Tuning a nanobody against a heterokaryon incompatibility domain protein

The target is a heterokaryon incompatibility domain-containing protein from Sordariomycetes: MRLLNIESGTLEEFADETLVSYAILSHRWEDDEVLFQDIAQPTAHLKKGWQKVENFCRVAQKEGFRYVWIDTCCIDKSSSAELSEAINSMYRWYQNADTCFAYLNDCSYEAVR

The starting binder is a nanobody: QVQLQESGGGLVQAGGSLRLSCAASGNISGINIMGWYRQAPGKEREFVAGIYDDDANYADSVKGRFTISRDNAKNTVYLQMNSLKPEDTAVYYCAAFDTVTREQYWGQGTQVTVSS

Here is the predicted structure of the unmutated complex.
């Protein structure tokens, strides 16, 4: 499982998601989402989906999280192994998250347990 | 609420082909993942093939023989199974996951039997 480190802005790999505290985003996909390949790029902030990612990171940071998961940017879809893991595990990753935040399309968030 | 309806299972001789269908109905707007799992008697349920948005993935045991596809207009996922082997004999389950509501859905399963 890859998690976004809020402080560094980089993706970090974890073998066992039960050993790490993370917040997870529940959202409807929109046009021009921030993707896996965008995270390391200096142009990531130009994507329409950037504000959603940035604001989610700040909301999660206020709740004391260091790590977040977002399906659009935390999955390397070019890796068959990572795509298989994500397809098989995504239900469990939502279950094991410490907090799930539901994105409301006006850049507001609702915590759902 | 989402319902998944499988069809297309049956008895086929080794080397033959079957096409499974899974039609999704109800509130499906957040369904981003659909796929197929199978369970042989006395074994654990195993992943066969899945589609995440437009990206397909396959278990190693079925690569090159099975193809997953989706018809978005009909909200239906297909599994084309070619070059079937007796070890492909199992109950095949359709699964879907909604990333907005965080709900996992399963079909009731369809039996596939491959005779030698």
């Amino acid at each position: 499982m890859r998690l976004l480190n809020i402080e560094s802005g980089t993706l970090e790999e974890f073998a066992d998601e039960t050993l790490v505290s993370y917040a997870i985003l529940s959202h409807r996909w929109e046009d021009d989402e921030v993707l896996f390949q965008d995270i390391a790029q200096p142009t990531a902030h130009l994507k329409k989906g950037w504000q959603k990612v940035e604001n989610f990171c700040r909301v999660a940071q206020k709740e004391g999280f260091r790590y977040v998961w977002i399906d659009t940017c935390c999955i390397d879809k070019s890796s068959s192994a990572e795509l298989s893991e994500a397809i098989n595990s995504m239900y469990r990753w939502y279950q094991n998250a410490d907090t799930c935040f539901a994105y409301l399309n006006d850049c507001s968030y609702e915590a759902v347990r | 609420q989402v319902q998944l309806q499988e069809s297309g299972g049956g008895l086929v001789q080794a080397g033959g082909s079957l096409r499974l269908s899974c039609a999704a109905s109800g509130n499906i707007s957040g369904i981003n993942i659909m796929g197929w799992y199978r369970q042989a008697p006395g074994k654990e349920r195993e992943f066969v093939a899945g589609i995440y948005d437009d990206d397909a993935n396959y278990a190693d045991s079925v690569k090159g023989r099975f193809t997953i596809s989706r018809d978005n207009a009909k909200n239906t996922v297909y599994l084309q199974m070619n070059s079937l082997k007796p070890e492909d004999t199992a109950v095949y389950y359709c699964a879907a996951f909604d990333t907005v509501t965080r709900e996992q859905y399963w079909g009731q399963g369809t039996q596939v039997t491959v005779s030698s």

The target's site combines a helical stretch (S80 to Y94), loop residues including R28, W29, D71 and K77, and strand residues S26 and C100. The nanobody meets it with its three binding loops (CDRs) and framework residues Y37 and F47. Numbering runs sequentially along each chain, not by an antibody scheme, and every mutation is in the binder. All structures and binding effects here come from computation, not measurement.

1. What do D55→N and N57→R do in CDR2? Predicted binding is much weaker. D55 had a salt bridge to the target's K77, and N57 hydrogen-bonded to its S80 and S84. The pair removes a negative charge and adds a positive one near that lysine, but the variant cannot be placed reliably, so the cause is uncertain.

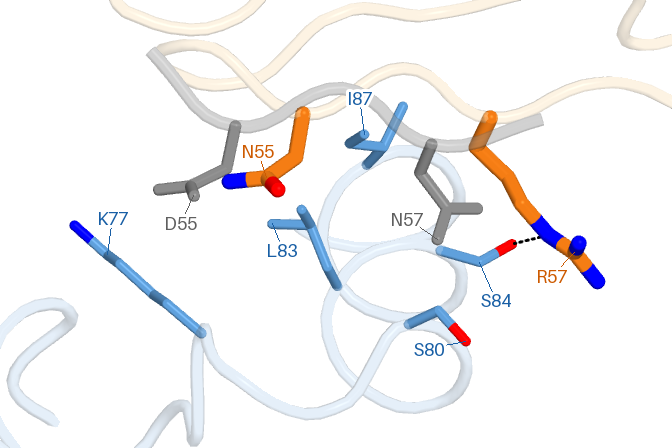
N57→R and D55→N near the target's K77, S80 and S84, with old side chains gray, new ones orange and target residues blue. Throughout, dashed lines are the polar contacts of just the one model drawn; the description keeps to bonds found in a majority of the models.

2. How do T99→N and R102→K fare in CDR3? The calculation strongly disfavors them. T99's backbone bonded to the target's S26, while R102 lay against its Y94 and C100. Both swaps look conservative, yet no dependable binding geometry emerges.

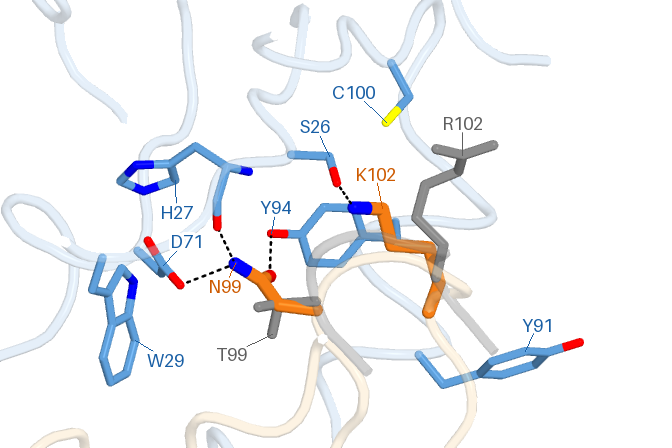
T99→N and R102→K near the target's S26, Y94 and C100.

3. What about Y52→V in CDR2 with F97→I in CDR3? Predicted affinity is far lower. Y52 reached the target's W29, I75, I87 and M90 and hydrogen-bonded to D71, while F97 met M90, Y91 and Y94. The new complex is too uncertain to read, but smaller branched side chains probably cannot replace these rings.

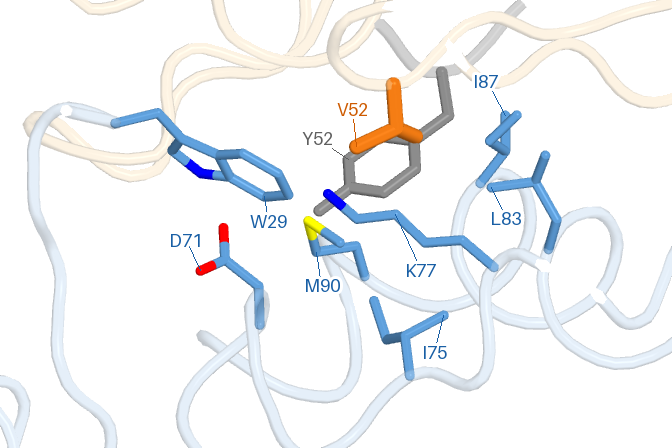
Y52→V amid the target's W29, D71, I75, I87 and M90.

4. What happens with S29→R in CDR1 and G50→K in CDR2? They are predicted to weaken binding. R29 bonds to the target's R28 through its backbone, and K50 presses on the target's I87, which glycine only grazed. The binder shifts, perhaps to fit the lysine, and its Y37 loses a hydrogen bond to the target's N88.

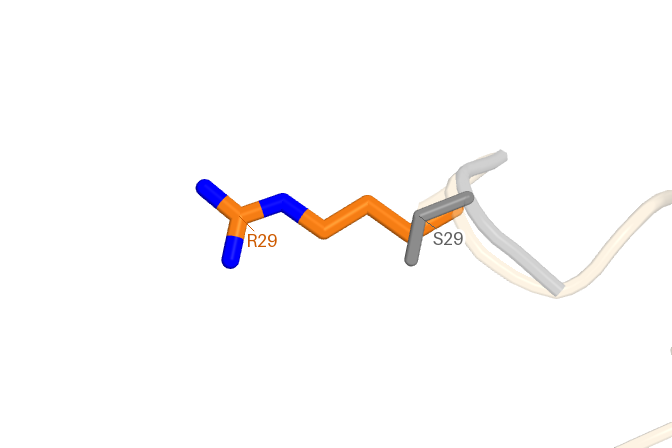
S29→R, with the old binder laid onto the new pose and no target residue near enough to draw.

5. And G50→I in CDR2 with F97→I and R102→K in CDR3? Predicted binding is far weaker. The mutations add bulk beside the target's I87, remove the ring at its Y94 and shorten the neighboring arginine. Without a trustworthy model of the complex, their effects cannot be separated.

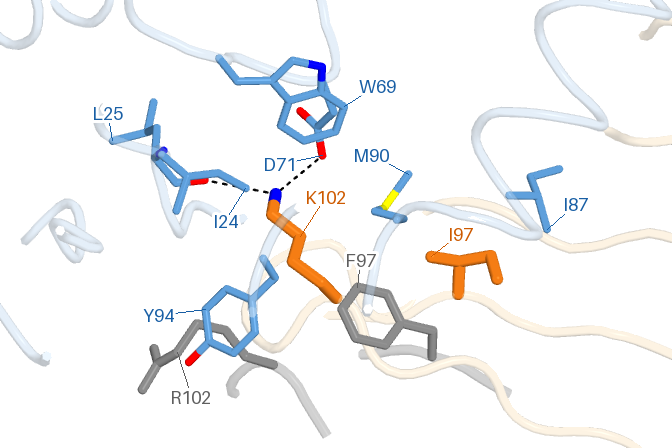
R102→K and F97→I near the target's I87, M90 and Y94.

6. What comes of I28→T in CDR1 and N57→G in CDR2? Predicted affinity is higher, and this becomes the running best. Position 28 has no lasting target contact either way. Glycine gives up N57's hydrogen bonds, but the backbone of neighboring Y58 now bonds to the target's S84. Losing the side chain may let the binder settle against the helix.

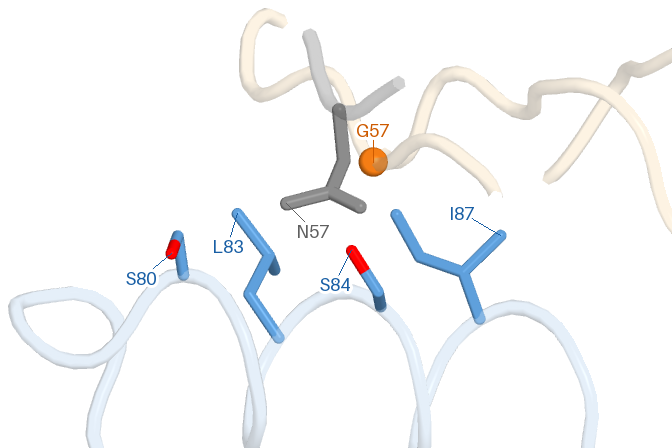
N57→G beside the target's S80, L83, S84 and I87.

7. How does CDR3 take F97→Y, T99→E and R102→K? The trio is heavily disfavored by the calculation. All three original residues touched the target's Y94. An added hydroxyl and negative charge might suit that aromatic surface poorly, but no reliable structure is available to check.

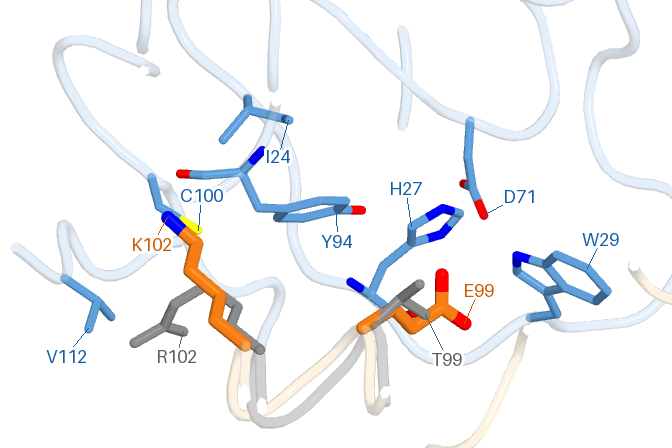
R102→K and T99→E, laid onto the earlier design's pose, near the target's H27, Y94 and C100.

8. What do D55→L in CDR2 and Q104→D in CDR3 bring? Predicted affinity is much lower. Leucine touches the target's W29, K77 and L83 but cannot form the salt bridge to K77. The shorter D104 loses glutamine's contact with the target's Y91. Either loss could matter.

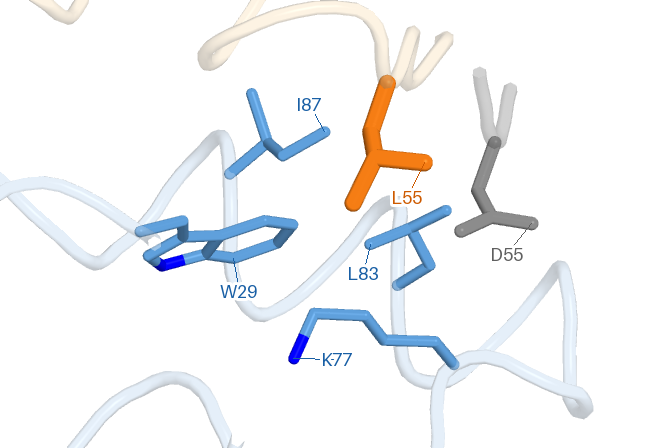
D55→L near the target's W29, K77 and L83.

9. What is the effect of S29→F in CDR1 and G57→T in CDR2? Predicted binding is weaker. F29 trades a hydrogen bond to the target's R28 for simple packing. T57 restores bonds to the target's S80 and S84, much like the original asparagine, so extra hydrogen bonds there are no guarantee of a gain.

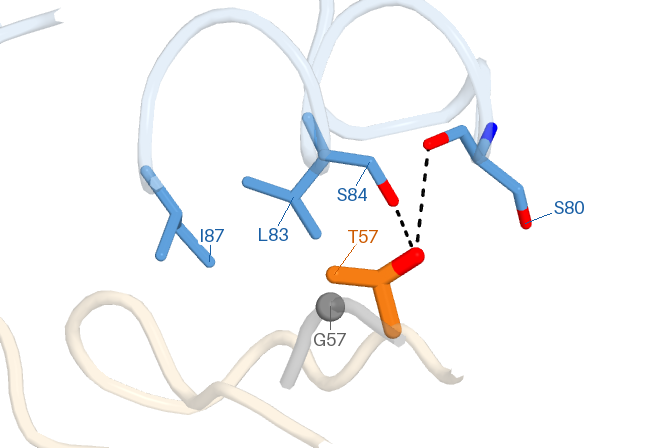
G57→T beside the target's S80, L83 and S84.

10. Where do Y58→W in CDR2 and T99→H in CDR3 lead? They are predicted to strengthen binding, giving a new running best. W58 keeps the backbone bond to the target's S84. H99 keeps its own to the target's S26, adds a side-chain bond there and rests against H27 and Y94. A polar ring suits such mixed surroundings, though the tryptophan may also contribute.

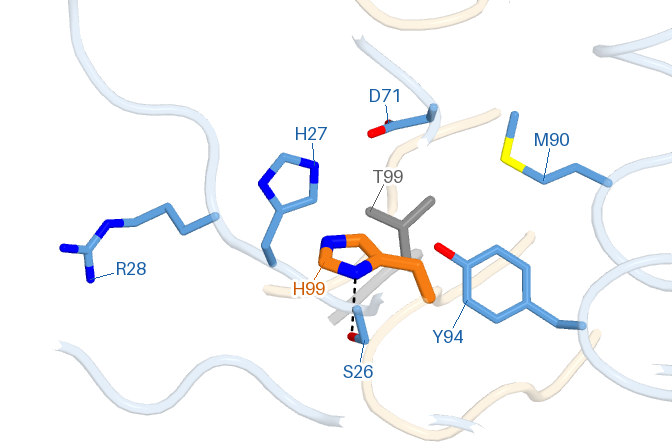
T99→H among the target's S26, H27 and Y94.

11. What about Y52→M and G57→A in CDR2 with R102→Q in CDR3? The calculation disfavors them. Methionine retains hydrophobic contacts but loses the target's W29 and the hydrogen bond to D71. A57 touches the target's L83 and S84, and W58's backbone bond disappears, possibly through crowding. Q102 gains a bond to the target's S26 but lacks arginine's bonds to V112 and R113.

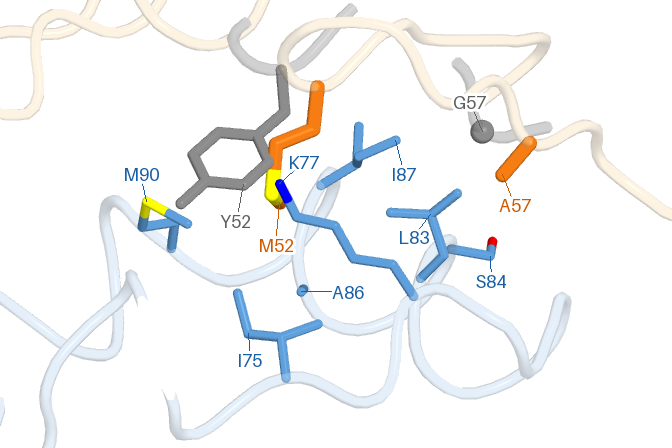
Y52→M and G57→A near the target's I75, L83, S84, I87 and M90.

12. How do D55→V in CDR2 and F97→M in CDR3 fare? Predicted affinity is far lower. Valine cannot pair with the target's K77, although the binder's D53 takes over that salt bridge. M97 still meets the target's Y91 and Y94 but misses M90, and the binder's Y52 loses its bond to the target's D71.

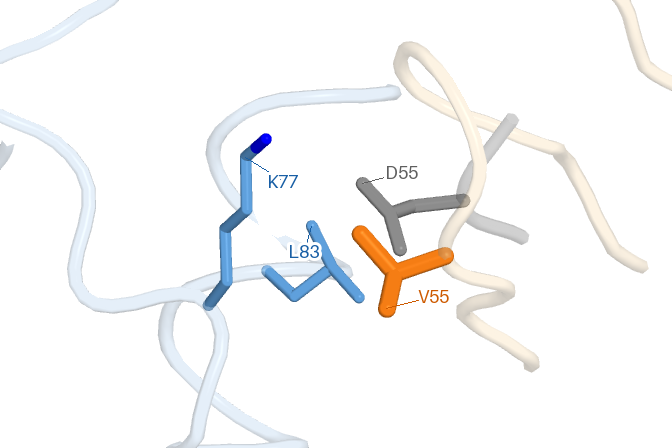
D55→V beside the target's K77 and L83.

13. What follows from D53→V in CDR2 and Q104→I in CDR3? They are predicted to weaken binding greatly. V53 still touches the target's W29, and I104 its Y91. The binder's F97 slips off the target's M90, and an acid near K77 is gone, but the contacts hardly explain so large a drop.

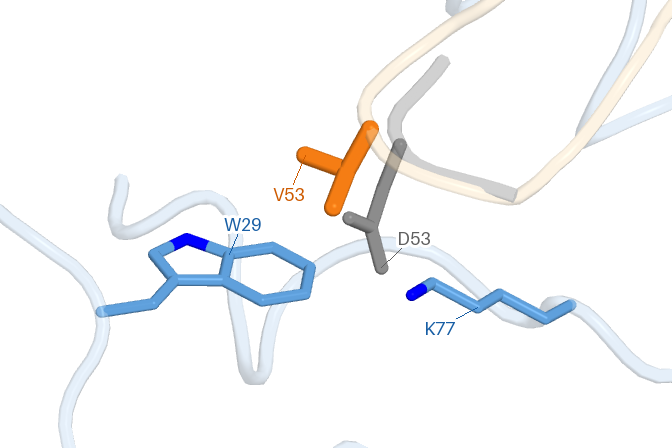
D53→V near the target's W29 and K77.

14. And A56→R in CDR2 with F97→W and Q104→N in CDR3? Predicted binding is much weaker. R56, like alanine, only brushes the target's L83 and I87. W97 reaches the target's Q95 at the expense of M90, and N104 nearly loses Y91. The larger ring may fit this patch less well.

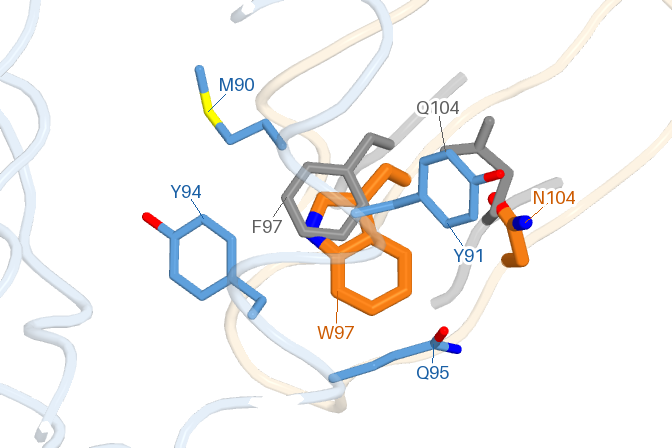
F97→W and Q104→N near the target's M90, Y91, Y94 and Q95.

15. What do F97→Y and H99→T do in CDR3? They are strongly disfavored by the calculation. Y97 loses the target's M90, and T99 gives up histidine's contact with the target's H27 and its side-chain bond to S26. Threonine served in earlier running bests, which casts suspicion on the tyrosine without isolating it.

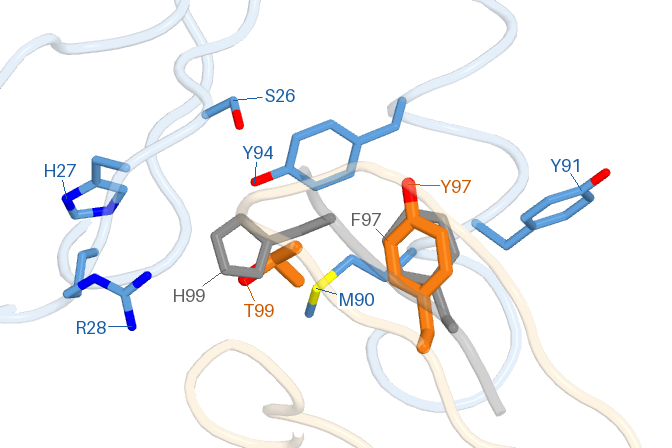
H99→T and F97→Y near the target's S26, H27, M90 and Y94.

16. What happens with G57→T and W58→Y in CDR2 and Q104→E in CDR3? Predicted affinity is lower. T57 again bonds to the target's S80, while position 58 loses its backbone bond to S84. E104 keeps contact with the target's Y91. A side chain at 57 may be holding its neighbor off the helix.

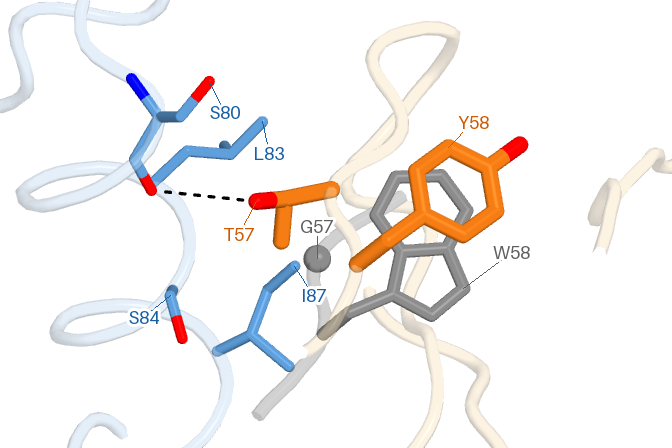
G57→T and W58→Y beside the target's S80, L83 and S84.

17. What comes of D55→E in CDR2 with R102→V and E103→Y in CDR3? Predicted binding is stronger, making this the running best. E55 loses the salt bridge to the target's K77, which now pairs with the binder's D53. V102 keeps only the target's Y94, and Y103 has no persistent contact. In CDR1, S29 and N32 regain the target's R28 and W29. The mutated residues' own contacts do not explain the gain.

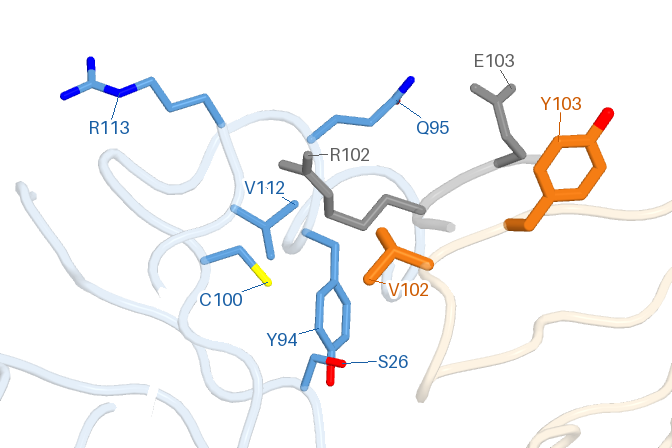
R102→V and E103→Y near the target's Y94, Q95, C100 and V112.

The best design overall carries I28→T, D55→E, N57→G, Y58→W, T99→H, R102→V and E103→Y. Its modelled interface is confident, and its predicted binding is far stronger than the starting nanobody's: QVQLQESGGGLVQAGGSLRLSCAASGNTSGINIMGWYRQAPGKEREFVAGIYDDEAGWADSVKGRFTISRDNAKNTVYLQMNSLKPEDTAVYYCAAFDHVTVYQYWGQGTQVTVSS

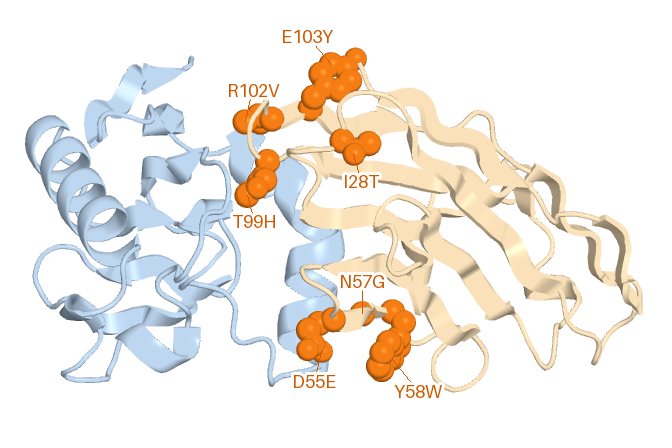
The final complex, with the target pale blue, the binder pale orange and side chains that differ from the start as orange spheres.

What does this target want? Mutations always came in groups, so each preference is an inference. The predictions favor two aromatic anchors on the binder: Y52, which spans the target's W29, I75, I87 and M90 while bonding to D71, and F97, which covers M90, Y91 and Y94. Every variant replacing either was disfavored. The binder's I33 and F47 add hydrophobic cover over the target's I87, and its Y37 bonds to N88.

Around these anchors, the predictions favor glycine at binder position 57, tryptophan at 58 with its backbone bonded to the target's S84, histidine at 99 beside the target's S26 and H27, and glutamine at 104 against its Y91. They also favor serine at 29 for the target's R28, and acids at 53 and 55 near its K77. Position 102 can be as small as valine, although every variant with lysine there was strongly disfavored. The changes to avoid, by these calculations, are bulk at 50, a side chain at 57, and hydrophobic replacements for the CDR2 acids.